Editing an antibody against a C2 domain of rat extended synaptotagmin-1

The antibody covers a surface of this C2 domain built mostly from beta strands, where leucines and a tyrosine lie among serines, glutamines and charged side chains. Nothing here is measured in the laboratory: structures and outcomes alike are computed.

Target: QVNSLIQTQKSSELAAALLSVYLERSEDLPLRKGTKPPSPYAILTVGETSHKTKTVSQTSAPIWEESASFLIRKPHAESLELQVRGEGTGTLGSISLPLSELLQEEQLCLDRWFALSG

Starting antibody Fv: VH: QVQLQQSGPGLVKPSQTLSLTCAISGDSISKRYVIWNWIRQSPSRGLEWLGRIYYRDSWRNDYALSVKSRITINPDTSKNQFSLQLNSVTPEDTAVYYCARSQIPIKNAFDIWGQGTLVTVSS VL: DIQMTQSPSSLSASVGDRVTITCRASQTIDFQLAWYQQKPGKAPKLLIYAAFILQSGVPSRFSGSGSGTDFTLTISSLQPEDFATYYCQQGNSGYTFGQGTKVEIK

Computed backbone of the complex, before any changes:
């Protein structure tokens, strides 16, 4: 699971939106060889733009507390991709959030734990 | 509506401790994703961020390197207030001091400010 | 530390003029740039955050643009209440403010 605050803000001047993502932490990430904690980092991607967090050594419950912003021109066609990776071990989990889901929210905001798959 | 009300003395002697309080109304000091800051402004150095306090599972502080050895920011949850203490002041600490709110994801900007307190450090 | 340099330091303008103020960061700050207005004896007032997002309650004649290192605040038609000092501020690494731009009556 990963905990994140995801918001969007609209600019009338640019006819675009700003997607703001705060990636706080994760819990219960897969162990290496069933016993060793990974060294996780996350990659947030919208289209061709990405943000890579710091790596947190040897934990299945990393705390990142990092923000990233993405300029969005087609919110109905774009998704936020979040991938959690282990240094030297590859993908530990991922999620794809269609931005249309965010637009259905009353406050244009999602503040919750997201389940990772993978 | 969120408001920040500052209090504290406006005159402090050199080598003593500058002490200010910021009272919060319309918001909680421990509200998730909200950050409470101290900023000062002087003619010689302009606007200068001093430090912040916020709640995540526990109280956390970050201080500007220039004052880190002399600054303390504390919460008072029962009064919904936070404080600034700056030790060993010199005349170069004379400034208007502001408390200010920032928010994640916009924690990089200060959207609510207190009224400001001029603190003069003089013999 | 990331240094913020504003240009010009001051300017004179008439009501109705289009005013442009620039701010340059010593290294990239992505979109992590805010603009403030300050009148004498008052606290700064947030106008724009994230380089181009207008703070609630701020008139639409204010706009911001730029990313990376070069940023611009524009007032499309200056009003009497806009005579003030304007500051930029980066929040990418620590917090640093520009030195200010004073907008005065011509």
């Amino acid at each position: 699971q990963v905990n994140s605050l995801i918001q969007t803000q609209k600019s009338s001047e640019l006819a675009a939106a700003l997607l703001s993502v705060y990636l706080e932490r994760s819990e219960d990430l897969p162990l290496r060889k069933g016993t060793k904690p990974p060294s996780p980092y996350a990659i947030l991607t919208v289209g061709e733009t990405s943000h890579k967090t710091k790596t947190v050594s040897q934990t299945s419950a990393p705390i990142w507390e990092e923000s990233a912003s993405f300029l969005i021109r087609k919110p109905h066609a774009e998704s936020l991709e979040l991938q959690v990776r282990g240094e030297g071990t590859g993908t530990l989990g991922s999620i794809s959030l269609p931005l249309s889901e965010l637009l259905q929210e009353e406050q244009l905001c999602l503040d919750r734990w997201f389940a990772l798959s993978g | 509506q969120v408001q920040l009300q500052q209090s504290g003395p406006g005159l402090v002697k050199p080598s003593q401790t500058l002490s200010l309080t910021c009272a919060i109304s319309g918001d909680s000091i421990s509200k998730r994703y909200v950050i409470w800051n101290w900023i000062r402004q002087s003619p010689s150095r302009g606007l200068e961020w001093l430090g912040r306090i916020y709640y995540r599972d526990s109280w956390r502080n970050d201080y500007a390197l220039s004052v880190k050895s002399r600054i303390t920011i504390n919460p008072d949850t029962s009064k919904n207030q936070f404080s600034l203490q700056l030790n060993s002041v010199t005349p170069e600490d004379t400034a208007v001091y502001y408390c200010a709110r920032s928010q994640i994801p916009i924690k990089n900007a200060f959207d609510i400010w207190g009224q400001g307190t001029l603190v003069t450090v003089s013999s | 530390d990331i240094q913020m340099t504003q240009s010009p330091s001051s300017l004179s303008a008439s009501v109705g003029d289009r005013v442009t103020i620039t701010c340059r960061a010593s290294q990239t700050i992505d979109f992590q740039l805010a603009w403030y207005q300050q009148k004498p004896g008052k606290a700064p007032k947030l106008l724009i955050y994230a380089a181009f997002i207008l703070q609630s309650g701020v008139p639409s004649r204010f706009s911001g643009s730029g990313s990376g290192t070069d940023f611009t605040l524009t007032i499309s038609s200056l009003q009497p209440e806009d005579f003030a000092t304007y500051y930029c501020q980066q929040g990418n690494s620590g917090y640093t403010f520009g030195q200010g731009t004073k907008v005065e009556i011509k």

Numbering is sequential along each chain, with no antibody scheme. Antibody residues carry the label VH (heavy) or VL (light), and unlabelled residues belong to the target. Each trial edits the best design so far, called the template, and is compared with it.

Trial 1. What does VL F31Y do in CDR-L1?

Prediction: It scores about level with the template and is not kept. VL Phe31 has no steady target contact, whereas the tyrosine rests against Leu71. The antibody also shifts, gaining salt bridges from VH Arg56 to Asp111 and VH Arg60 to Glu24, but losing the one from VH Arg32 to Glu24 and the packing of VH Tyr33 against Tyr22. Gains and losses may cancel.

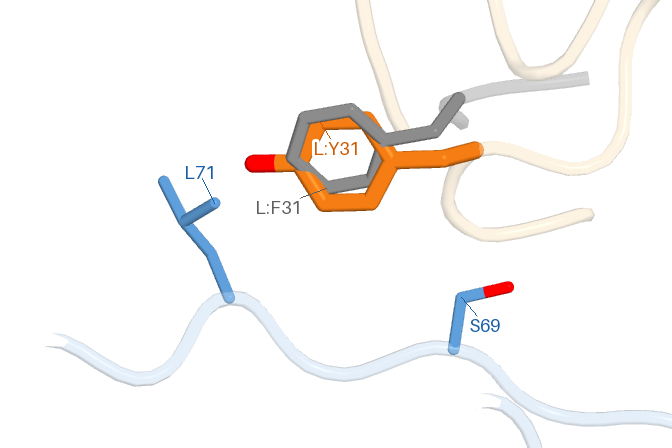
VL F31Y is shown near Ser69 and Leu71, with the old side chain gray, the new one orange and target residues blue. Each close-up shows one of several predicted models, with close polar atoms joined by dashes; the text goes by what most predictions agree on, which may be fewer bonds.

Trial 2. How does VH D57S + VH R60F fare in CDR-H2?

Prediction: The pair scores below the template. Before the edits, VH Asp57 forms a salt bridge with Arg25, and VH Arg60 another with Glu65. Neutral replacements cannot make these bridges, but the variant has no reliably modelled pose, and the cost cannot be assigned to either edit.

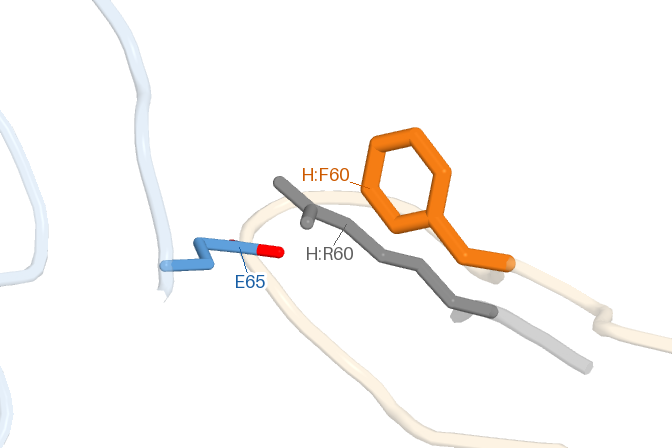
VH R60F is shown with Glu65.

Trial 3. What follows from VH Y54K, also in CDR-H2?

Prediction: This edit scores above the template and is carried forward. The tyrosine has no lasting partner, while the lysine forms a salt bridge with Glu65. As the antibody shifts, VH Arg52 replaces VH Arg60 at Glu65, and VH Arg56 reaches Asn3 and Asp111, though VH Arg32 loses Glu24. A positive charge plausibly suits this acidic patch, but the rearrangement may matter as much.

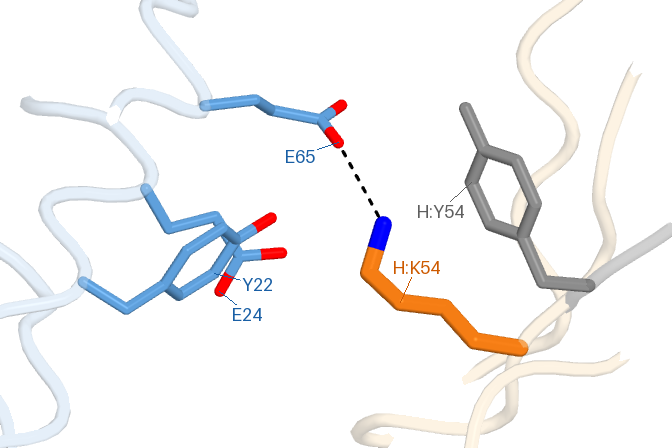
VH Y54K appears beside Tyr22, Glu24 and Glu65.

Trial 4. What happens with VH P105I + VL D30N, in CDR-H3 and CDR-L1?

Prediction: Together they score below the template. VH Pro105 lies against Leu5, Gln7 and Ser20; in a shifted pose, isoleucine gives up Gln7 and adds Val21 and Tyr22. VL Asp30 hydrogen-bonds to His51 and the Ser69 backbone, and asparagine keeps neither bond. Either edit could be responsible.

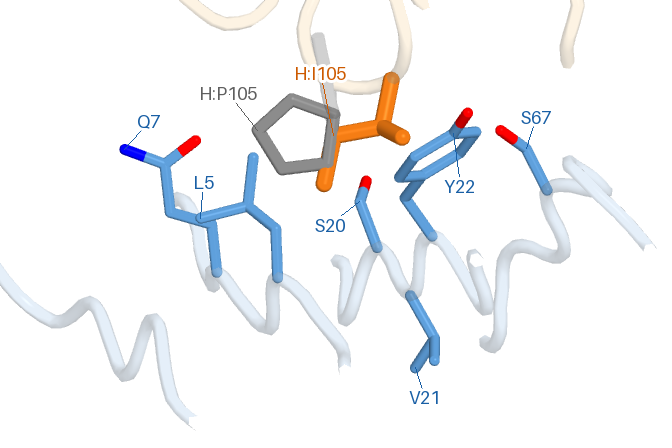
VH P105I is drawn among Leu5, Gln7, Ser20, Val21 and Tyr22.

Trial 5. How does VH P105N + VL F31D compare, in the same two loops?

Prediction: It scores far below the template. Besides the proline's packing, the template now has VL Phe31 lying across Leu18, Ser69 and Leu71. Polar or charged replacements probably suit these leucine-bearing patches poorly, though no trustworthy pose emerges to show their contacts.

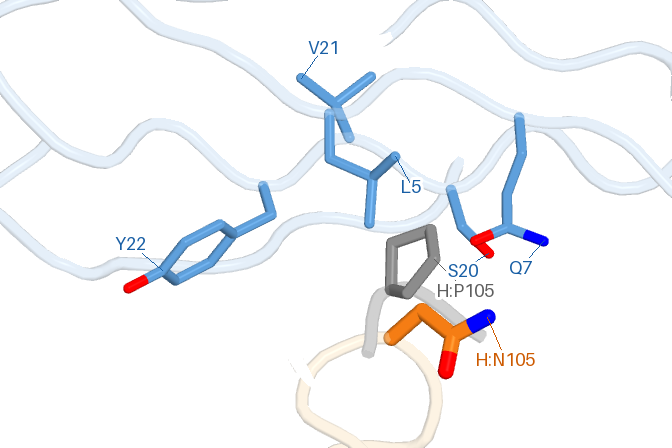
VH P105N is shown with Leu5, Gln7, Ser20, Val21 and Tyr22.

Trial 6. What does VL F31Y do now that the template carries VH Lys54?

Prediction: Here it scores above the template and is kept. Tyrosine preserves the phenylalanine's contacts with Leu18, Ser69 and Leu71, including the backbone hydrogen bond to Ser69, and also reaches Phe70. The likely difference from trial 1 is that the ring is already seated on this patch, where a small extension can help. A neutral edit can deserve another try once the pose changes.

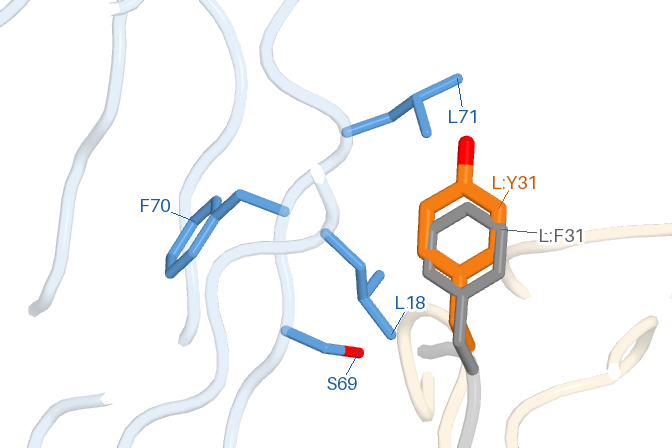
VL F31Y appears with Leu18, Ser69, Phe70 and Leu71.

Trial 7. Where does VH K54G + VL D30L land, with edits in CDR-H2 and CDR-L1?

Prediction: It scores roughly even with the template, which stays. Glycine loses the lysine's salt bridge to Glu65 and its hydrogen bond and packing with Tyr22. Leucine exchanges the aspartate's hydrogen bonds for packing against Thr49, Ser69 and Phe70. That packing may offset the losses, but neither edit is tested alone.

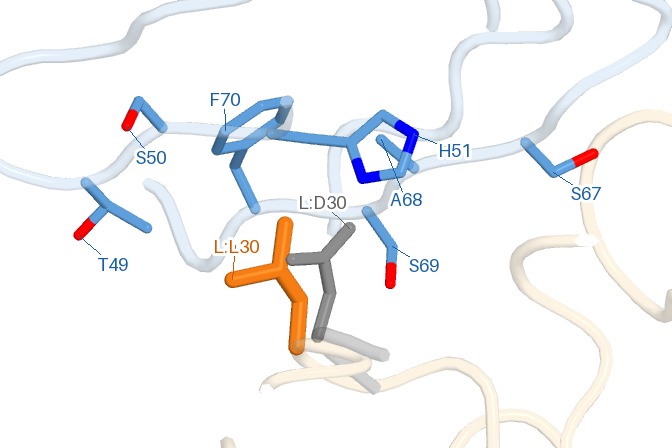
VL D30L is drawn near Thr49, His51, Ser69 and Phe70.

Trial 8. What is the effect of VH I104L in CDR-H3?

Prediction: The leucine version scores below the template. VH Ile104 touches both Leu5 and Tyr22, while leucine retains only Tyr22. The two side chains are the same size, so the position of the branch seems to matter for spanning this hydrophobic patch.

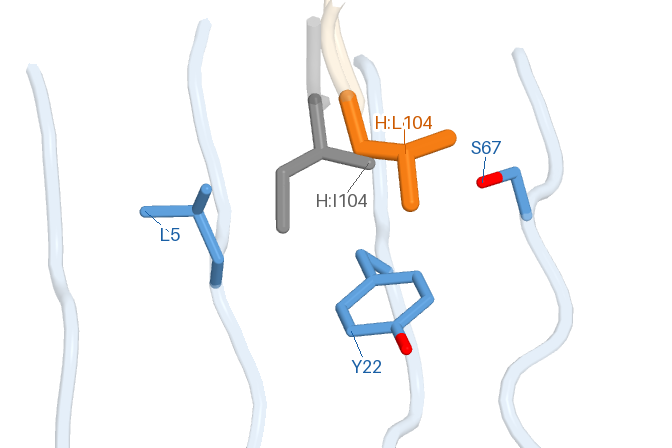
VH I104L is shown with Leu5, Tyr22 and Ser67.

Trial 9. How does VH Y33P + VH D57G fare, in CDR-H1 and CDR-H2?

Prediction: The pair scores above the template, and both edits are carried forward. Proline keeps the tyrosine's contact with Leu5 but loses its hydrogen bond and packing with Asp111, and glycine gives up the salt bridge to Arg25. These local losses do not explain the gain. Elsewhere, VH Pro105 adds Val21 and Tyr22, and VH Asp62 meets Glu65. Closer seating of CDR-H3 is a possible cause, with neither edit creditable alone.

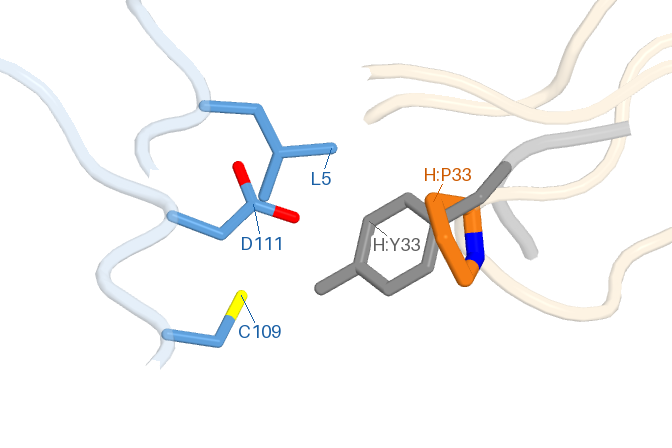
VH Y33P appears beside Leu5, Cys109 and Asp111.

Trial 10. What comes of VH P105A + VH I106A in CDR-H3?

Prediction: This design scores far below the template. VH Pro105 now touches Leu5, Gln7, Ser20, Val21 and Tyr22, of which alanine keeps only Ser20 and Tyr22. VH Ile106 spans Gln7 and Gln9, and its replacement reaches just Gln7. The smaller side chains probably leave the loop covering too little of the sheet.

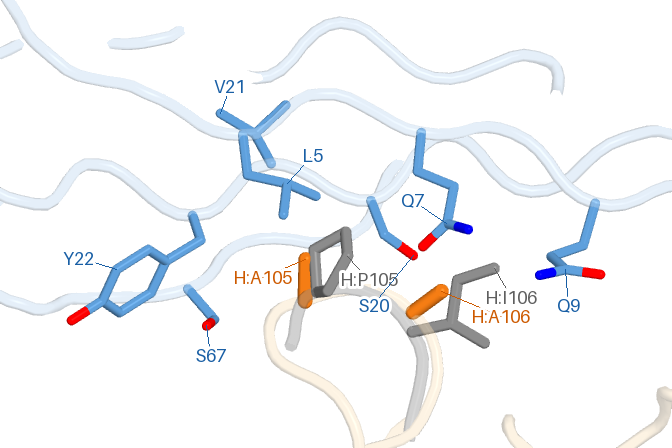
VH P105A + VH I106A is shown with Leu5, Gln7, Gln9, Ser20, Val21 and Tyr22.

Trial 11. What does VL G91Y do in CDR-L3?

Prediction: It scores far below the template. Glycine and tyrosine both merely graze Ser67, so direct contacts do not explain the drop. Farther away, VH Lys54 loses Tyr22 and VH Pro105 loses Val21, while VH Arg52 gains Tyr22 and VH Ile106 gains Thr8. The bulky ring may disturb the arrangement of the antibody's own loops.

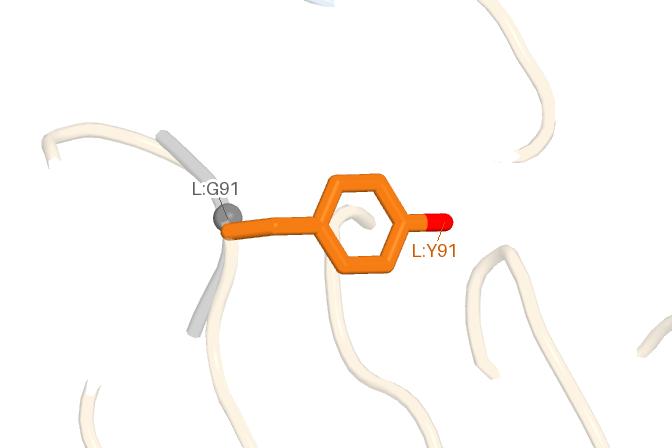
VL G91Y is shown with no target residue near enough to draw.

Trial 12. How does VH R60K compare in CDR-H2?

Prediction: With lysine, the design scores below the template. VH Arg60 here forms a salt bridge with Glu24 and lies against Arg25 despite their like charges. Lysine loses the bridge and the packing yet stays near Arg25. Arginine's longer reach and flat charged group appear to supply something that charge alone does not.

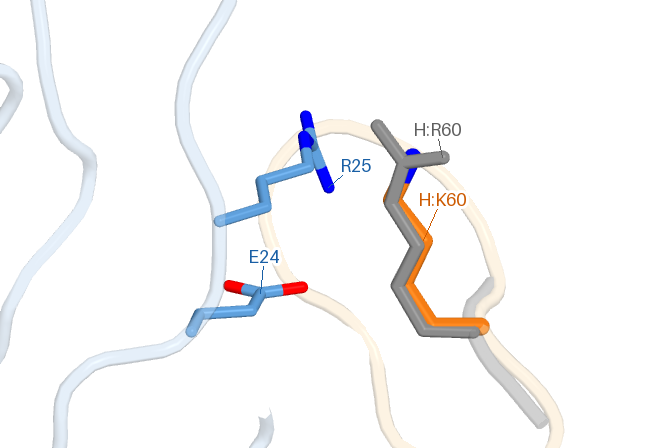
VH R60K is drawn with Glu24 and Arg25.

Trial 13. What happens with VH P105I on its own?

Prediction: The single edit scores far below the template. Isoleucine holds Leu5 and Gln7 but loses Ser20, Val21 and Tyr22. Contacts in CDR-H2 change too, with VH Lys54 no longer lying against Tyr22 and VH Arg56 losing Asn3. Hydrophobicity is apparently not enough here; proline's compact ring and restricted backbone may shape CDR-H3 to fit.

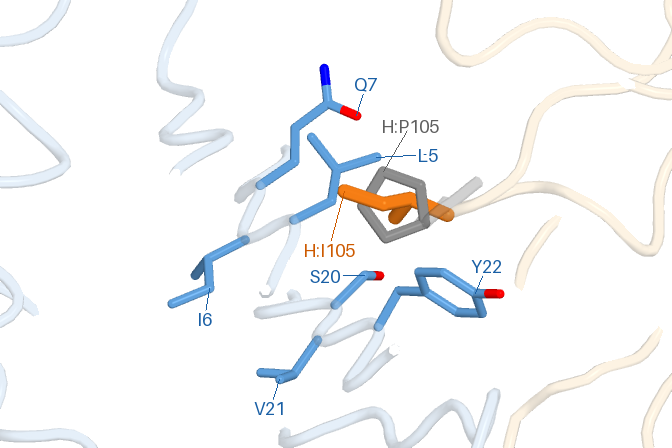
VH P105I appears among Leu5, Gln7, Ser20, Val21 and Tyr22.

Trial 14. Where does VH P105A + VL N92Y land, with edits in CDR-H3 and CDR-L3?

Prediction: The combination scores far below the template. Alanine gains a backbone hydrogen bond to Ser20 but again loses Leu5, Gln7 and Val21. VL Asn92 hydrogen-bonds to the Ser67 backbone through both its side chain and its main chain, whereas tyrosine only brushes His51. Both losses may contribute.

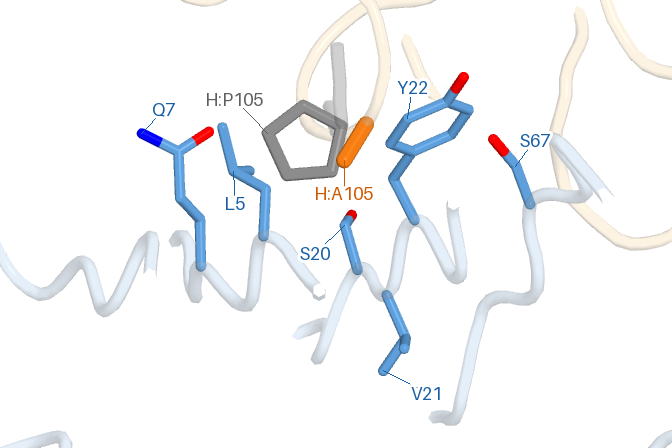
VH P105A is shown with Leu5, Gln7, Ser20, Val21 and Tyr22.

The best design overall comes from trial 9 and carries VH Y33P + VH Y54K + VH D57G + VL F31Y. It scores far above the starting antibody, and its interface is predicted with moderate confidence.

Final antibody Fv: VH: QVQLQQSGPGLVKPSQTLSLTCAISGDSISKRPVIWNWIRQSPSRGLEWLGRIKYRGSWRNDYALSVKSRITINPDTSKNQFSLQLNSVTPEDTAVYYCARSQIPIKNAFDIWGQGTLVTVSS VL: DIQMTQSPSSLSASVGDRVTITCRASQTIDYQLAWYQQKPGKAPKLLIYAAFILQSGVPSRFSGSGSGTDFTLTISSLQPEDFATYYCQQGNSGYTFGQGTKVEIK

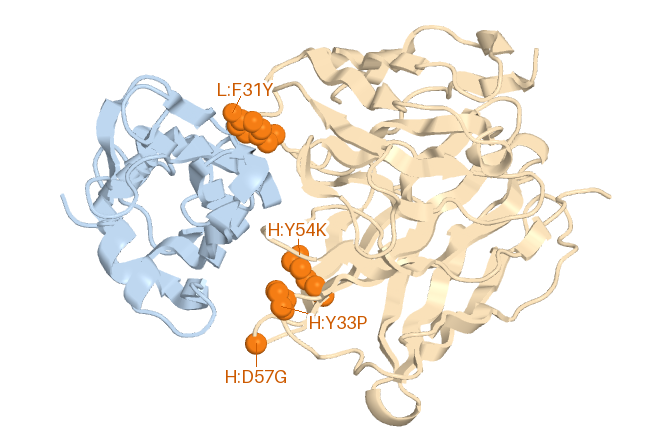
The final complex is shown with the target pale blue, the antibody pale orange and the side chains changed from the start as orange spheres.

The predictions favor a closely fitted CDR-H3 over Leu5, Tyr22 and their neighbors: branched VH Ile104, compact VH Pro105, and VH Ile106 reaching Gln7 and Gln9. Every design lacking that proline scores lower, although only isoleucine is tested alone. Beside this core, they favor positive side chains facing Glu24, Glu65 and Asp111, supplied by VH Arg32, VH Arg52, VH Lys54, VH Arg56 and VH Arg60. Single edits support VH Lys54 and VH Arg60, though the lysine can go without net cost when paired with VL D30L. VH Pro33 and VH Gly57 are favored as a pair.

On the light chain, the predictions favor aromatic VL Tyr31 over Leu18 and Leu71, and the best design keeps the hydrogen bonds from VL Asn92 to the Ser67 backbone. They argue against bulk at VL Gly91, trimming VH Pro105 and VH Ile106 together, and putting small polar side chains at both VH 105 and VL 31. Even conservative swaps at VH Ile104 and VH Arg60 weaken predicted binding, which suggests that this surface asks for the right shape as well as the right chemistry.